Mutating a minibinder against a DinB family protein

The target was a DinB family protein from Actinomycetes.

Target sequence: MDEQCEHCGFDYGSVASATAARAIRFEAGELADRLAHSDPVAVTRRPGGEWSALEYGGHVRDVLLVQRERVLAARLHSGHTIIPMGRDERVEWREYEGIDAGQLEAEIRMTADWLARSLEAMDEDDWSRTVVYNYPQPATKTLRWLAAHTVHELVHHRQDVERLLDQSR

Starting minibinder: MLTEKEELEKQVSKLSPNRKLEFEYRKKKLIKKLKKEFKEKYGIDMDIDDPDQKEKQKDAQKRFYKAGQEFLQLD

The predicted pose of the binder on its target:
């Protein structure tokens, strides 16, 4: 039995190779909708110094881009070590400054669709290819795991966005 | 060799300020959940320092440290 995340409720067993693309589109769409249908001022607020909802949205867009490149690289050469995305650095570099929530919604949906299409093109041999995932410790992970993990990232950060926007009420 | 507690604390100490804020929020929420479940199951308040509760606390402690390791895998 796959284990449920105690923090967000995500269950890795809920995502199979056949359903990963759909799950990614769904969770990305839910997060994107919440950003686009929220008060434009509220989505920029950084309560207690934590990232804003827009910054988490930009992060998610970038996770989707990075994960797609990791998938494609593994299809070329199984077993490569991932390169960290630089999540905090991107915020420090102001990569997400001034983002329009409606434009970000479109970007999240687009990057989710790109990853989903790449996954839909994979055969069983592709799903068994691996990466070395470095956090918290180096571990060899299949692309099956990486896809489920990407859904977990989306669920986890959708809750971060919801928490921040619910608190700002 | 580090215990589960010491290993998690070491890894958390390396996190950025924002990630520490994220971890603390989720940690507090999880501890509250685990304490509520413990009281519902055993009828007593969880006390991490009570040696008579050691066996009863094993599941909660395992779940807590596992969740912490899973958090570290997320961006």
């Amino acid at each position: 039995m796959d284990e449920q995340c105690e923090h967000c409720g995500f269950d890795y067993g809920s995502v199979a190779s056949a359903t990963a693309a759909r799950a990614i589109r769904f969770e990305a769409g839910e997060l994107a909708d919440r950003l686009a249908h929220s008060d434009p001022v509220a989505v920029t607020r950084r309560p207690g110094g934590e990232w804003s909802a827009l910054e988490y949205g930009g992060h998610v867009r970038d996770v989707l881009l990075v994960q797609r490149e990791r998938v494609l690289a593994a299809r070329l050469h199984s077993g490569h070590t991932i390169i960290p995305m630089g999540r905090d650095e991107r915020v420090e570099w102001r990569e997400y400054e001034g983002i329009d929530a409606g434009q970000l919604e479109a970007e999240i949906r687009m990057t989710a669709d790109w990853l989903a299409r790449s996954l839909e093109a994979m055969d069983e041999d592709d799903w068994s290819r691996t990466v070395v995932y470095n956090y918290p410790q180096p571990a060899t992970k299949t692309l099956r795991w990486l896809a489920a993990h990407t859904v977990h990232e989306l669920v986890h950060h959708r809750q971060d966005v919801e928490r921040l926007l619910d608190q700002s009420r | 060799m580090l215990t589960e507690k010491e290993e998690l604390e070491k890894q958390v100490s390396k996190l950025s300020p924002n990630r520490k804020l994220e971890f603390e929020y989720r940690k507090k929420k999880l501890i509250k959940k685990l304490k509520k479940e413990f009281k519902e199951k055993y009828g007593i308040d969880m006390d991490i320092d009570d040696p008579d509760q050691k066996e009863k606390q094993k599941d909660a402690q395992k779940r807590f440290y596992k969740a912490g390791q899973e958090f570290l895998q997320l961006d």

All structures and outcomes here were computed, so they reflect predicted interface quality and were never checked by experiment.

The first step combined R26K and L74H, and the variant ranked about level with the starting design. Lys26 kept the arginine's salt bridge to target Asp160 and its contacts with His7 and His156, losing only the hydrogen bond to the latter's backbone. His74 lay against target His152, Glu153 and His156 as the leucine had, and added hydrogen bonds to them. That brought the pair no net benefit, so the start remained the working design.

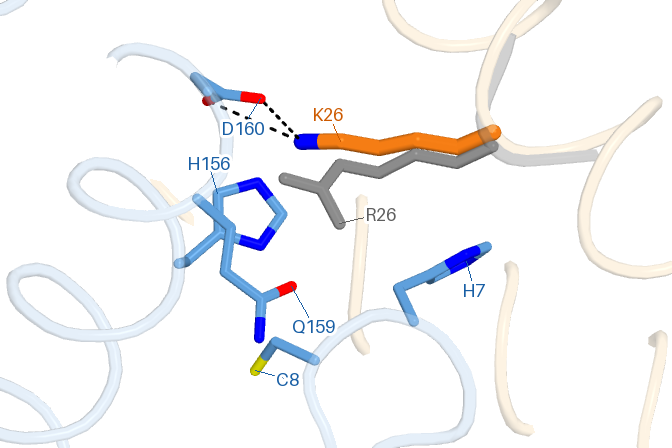
R26K with target His7, His156 and Asp160, showing the old side chain in gray, the new one in orange and target residues in blue. In every panel, a dashed line is a polar contact in that particular model; the description keeps to bonds found in a majority of the models.

L30E, in the binder's second helix, gave a poorer predicted binder. Leu30 had rested against target Glu6 and His7, and the variant could not be placed reliably. A carboxylate beside Glu6 would plausibly be repelled, and would make a poor substitute for leucine's nonpolar surface.

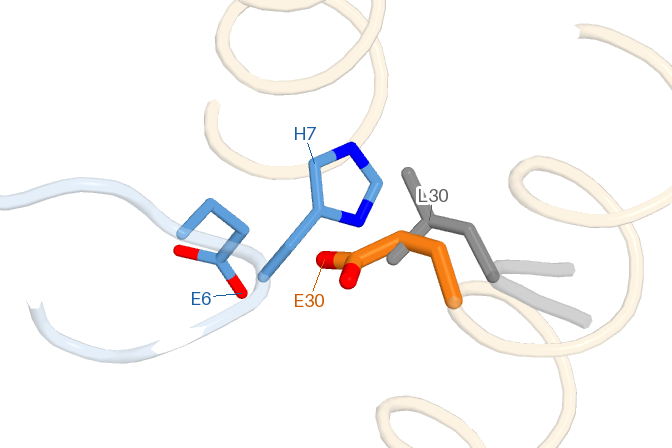
L30E beside target Glu6 and His7.

Pairing R19E with Q73W produced a large predicted loss. Binder Arg19 had touched target Arg87 despite their shared charge, while binder Gln73 leaned on Pro136 and hydrogen bonded through its backbone to Tyr133 and His149. Reversing the charge at 19 looked helpful on paper, and tryptophan may have been too bulky at 73, but the resulting complex was too uncertain to interpret and neither mutation was tested alone.

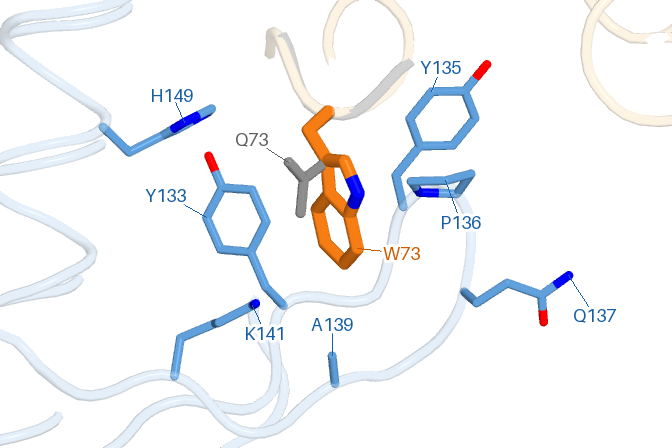
Q73W among target Tyr133, Tyr135, Pro136 and His149.

F71D with D75W left the ranking essentially unchanged. Binder Phe71 had sat against target His156, whereas Asp71 only grazed His7. At the binder's C-terminus, Asp75 had made backbone hydrogen bonds to target His59, Arg87, Glu153 and His157, while holding its negative charge near Glu153. Trp75 kept only the bond to Glu153 but spread across Gln67, Arg70, Met85 and Glu153. The added surface may have offset the lost bonds. Neither mutation was kept.

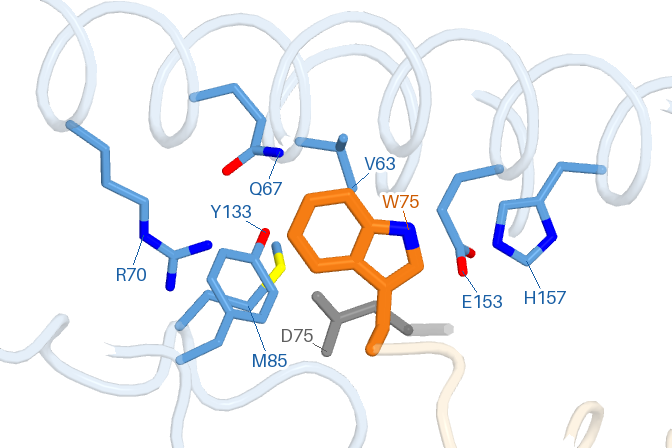
D75W with target Gln67, Arg70, Met85 and Glu153.

Next came L74N, which made no real difference to the prediction. Asn74 still touched target Glu153 but gave up the leucine's contacts with His152 and His156. Together with the earlier histidine variant, this suggested that position 74 did not need a hydrophobic side chain, though the working design retained leucine.

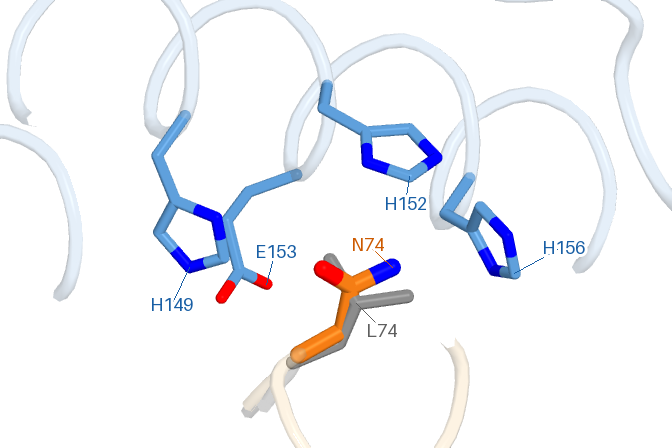
L74N next to target His152, Glu153 and His156.

With E22M and Q73E, the design was far less likely to bind, by the model, and had no dependable binding mode. Binder Glu22 had formed a salt bridge with target Arg87 and a hydrogen bond with Tyr56, interactions that methionine could hardly replace. That offered one explanation, but position 73 had also changed in an earlier large loss, so either mutation could have been responsible.

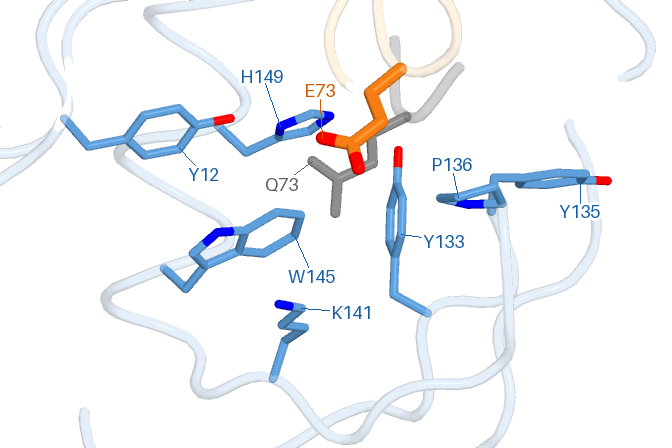
Q73E, overlaid on the earlier design's pose, near target Tyr133, Pro136, Lys141 and His149.

L30G ranked far worse than the working design. Glycine removed the side chain that had covered target Glu6 and His7, and the binder's placement again became uncertain. Since glutamate had also done poorly here, leucine's nonpolar bulk probably mattered. Glycine's tendency to destabilize helices may explain why this loss was the larger.

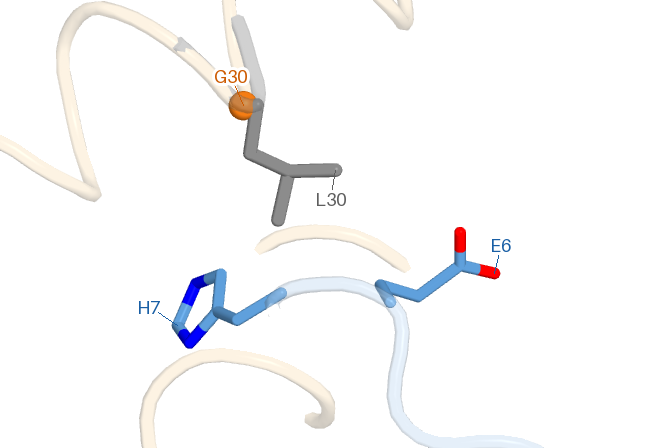
L30G, superimposed on the earlier design's pose, with target Glu6 and His7.

A step carrying N18R and F71M yielded a much poorer predicted binder. Binder Asn18 had nestled against target Trp51 and hydrogen bonded to its backbone, and binder Phe71 had contacted His156. No trustworthy arrangement emerged for the variant. A long, positive arginine may have fitted badly near target Arg46 and Arg87, although the methionine could not be cleared of blame.

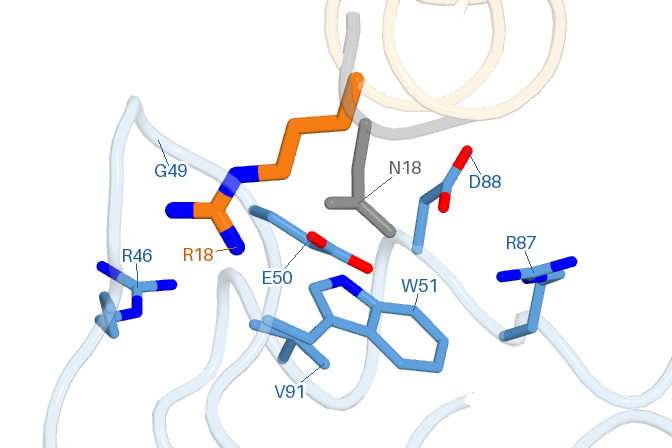
N18R amid target Arg46, Glu50, Trp51 and Arg87.

R26Y together with I44K ranked better, and this variant became the working design. Tyr26 stayed against target His7 and His156, trading the arginine's salt bridge to Asp160 and hydrogen bonds to His156 for hydrogen bonds to Gln159 and Asp160. An aromatic ring with a polar tip seemed well suited to histidines bordered by polar residues. Binder position 44, in a loop, had no lasting contact with the target before or after, making tyrosine the likelier cause.

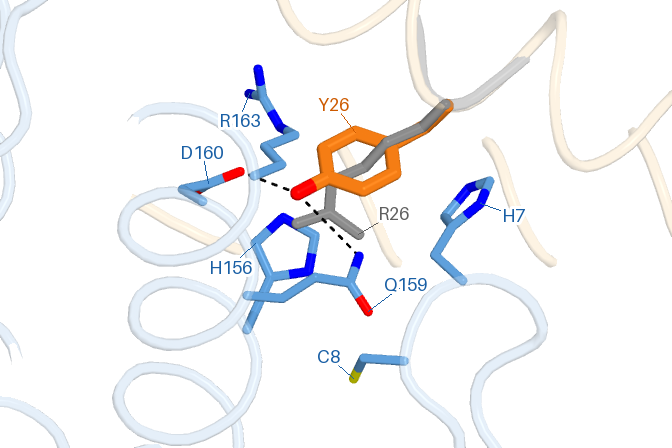
R26Y with target His7, His156, Gln159 and Asp160.

Y42H was neither a predicted gain nor a loss, and it was not carried forward. Neither tyrosine nor histidine at this position in the binder's second helix made steady contact with the target, so the interface had little reason to respond.

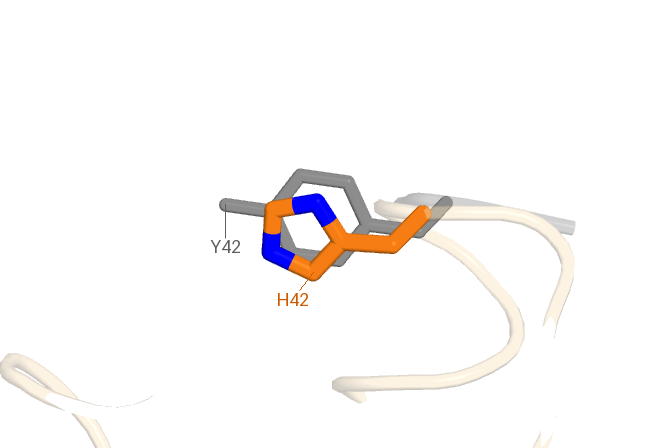
Y42H, with no target residue near enough to draw.

Introducing Q69D and D75Q brought a predicted gain, and both were kept. Gln75 preserved the backbone hydrogen bonds to target His59, Arg87, Glu153 and His157 and the contact with Met85. It also hydrogen bonded to Arg70 and settled against Tyr135 and Glu153. Glutamine probably eased repulsion from Glu153 while leaving the terminal network intact, whereas tryptophan had removed the side-chain charge but lost most of that network. Binder Gln69 had only brushed target Pro136, and Asp69 made no stable contact, though its contribution was not tested separately.

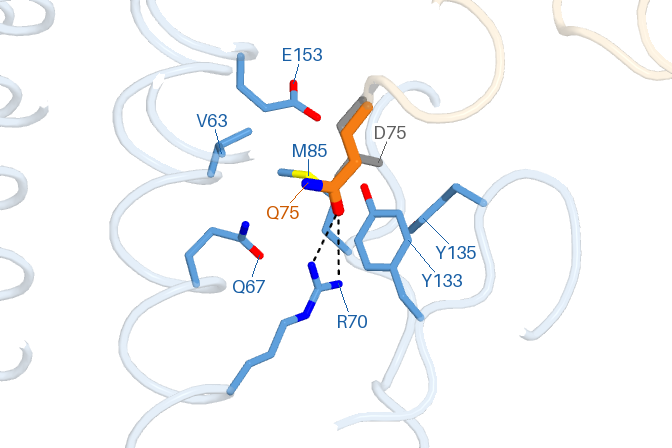
D75Q surrounded by target Arg70, Met85, Tyr135 and Glu153.

E70M, in the third helix, made a better predicted binder and joined the working design. Glu70 had scarcely reached target Cys5 and Glu6, but Met70 lay across Glu3, Gln4, Cys5 and Tyr12. This stretch of the target is rich in acidic residues, so a flexible, uncharged side chain probably suited it better than another carboxylate. Nearby contacts shifted too: binder Phe71 gained contact with target His7, and binder Tyr26 came against Asp160 while losing its hydrogen bond to Gln159.

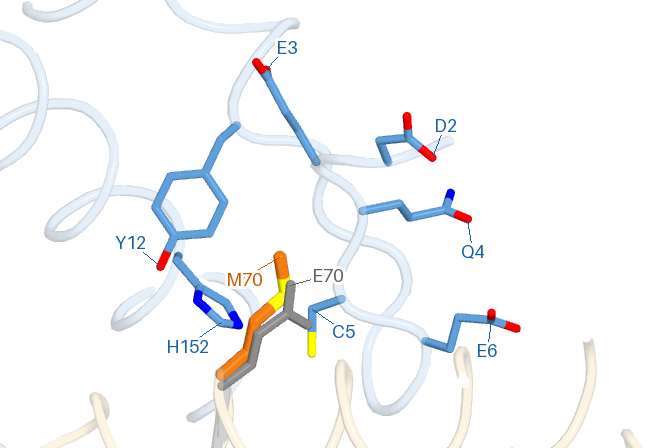
E70M alongside target Glu3, Gln4, Cys5 and Tyr12.

The reversion K44I ranked about the same, so Lys44 stayed. Once again, neither side chain engaged the target consistently. Because undoing this mutation cost nothing evident, the earlier gain from R26Y and I44K most likely belonged to the tyrosine.

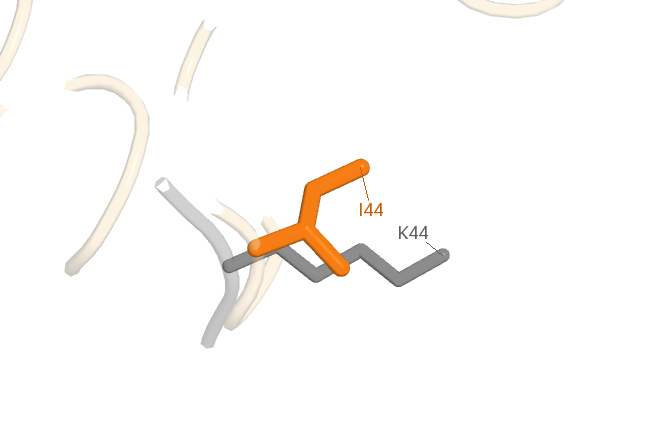
K44I, with no target residue within drawing range.

After Y25Q, the design ranked far worse. Binder Tyr25 had lain against target Arg163, while Gln25 left that residue and made only a glancing contact with Glu50. The neighbors suffered as well, with binder Tyr26 losing its hold on target Asp160 and binder Leu30 parting from His7. Aromatic rings pair well with arginine's flat guanidinium group, and this one may have helped seat that whole stretch of helix.

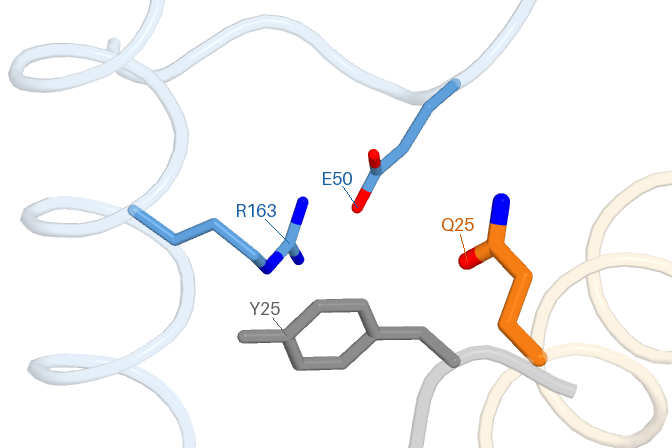
Y25Q with target Glu50 and Arg163.

N18Q made the design more likely to bind, by the model, and was adopted. In the working design, Asn18 had touched target Trp51 and hydrogen bonded to its backbone and to Tyr56. Gln18 did all of that and also reached Glu50. The extra methylene apparently added contact while preserving the neutral amide, which the earlier arginine had lacked.

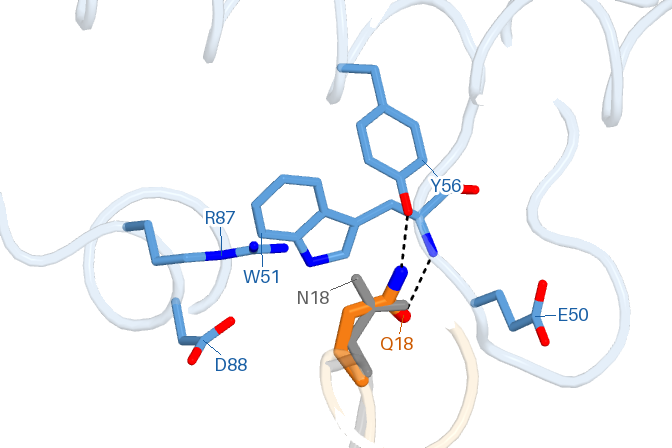
N18Q near target Glu50, Trp51 and Tyr56.

L72H led to a large predicted loss and was discarded. His72 touched target Pro136 just as leucine had, so the local contacts did not explain the result. Farther along, binder Gln75 lost its backbone hydrogen bond to target Arg87 and its side-on contact with Glu153, hinting that the more polar ring had disturbed the seating of the tail.

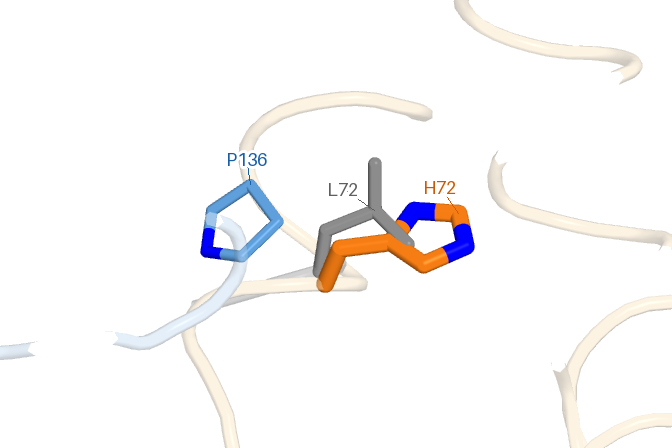
L72H beside target Pro136.

The best design overall carried N18Q, R26Y, I44K, Q69D, E70M and D75Q. It ranked far better than the start, and its interface was predicted with confidence.

Final sequence: MLTEKEELEKQVSKLSPQRKLEFEYYKKKLIKKLKKEFKEKYGKDMDIDDPDQKEKQKDAQKRFYKAGDMFLQLQ

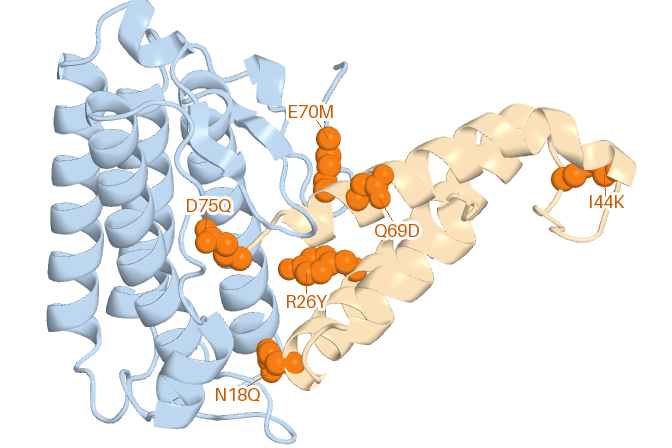
The whole final complex, with the target in pale blue, the binder in pale orange and side chains that differ from the start as orange spheres.

Taken together, the predictions favored a binder that gripped this target with its second helix, the end of its third helix and its tail. On the second helix, they preferred glutamine at 18 for target Glu50, Trp51 and Tyr56, tyrosine at 25 against Arg163, tyrosine at 26 against His7 and His156 with a hydrogen bond to Asp160, and leucine at 30 over Glu6 and His7. The salt bridge from binder Glu22 to target Arg87 also looked worth preserving. Toward the C-terminus, they favored methionine at 70 against target Cys5 and Tyr12, leucine at 72 on Pro136, and probably a neutral glutamine at 75 that left the backbone bonded to His59, Arg87, Glu153 and His157. Binder positions 42, 44 and 74 tolerated the substitutions tried.

The predictions argued against acidic side chains facing the target's acidic patches, glycine at 30, and more polar replacements for binder Tyr25 or Leu72. Arginine at 18 and changes to binder Arg19 or Gln73 also warranted caution, although those losses arose only in paired mutations.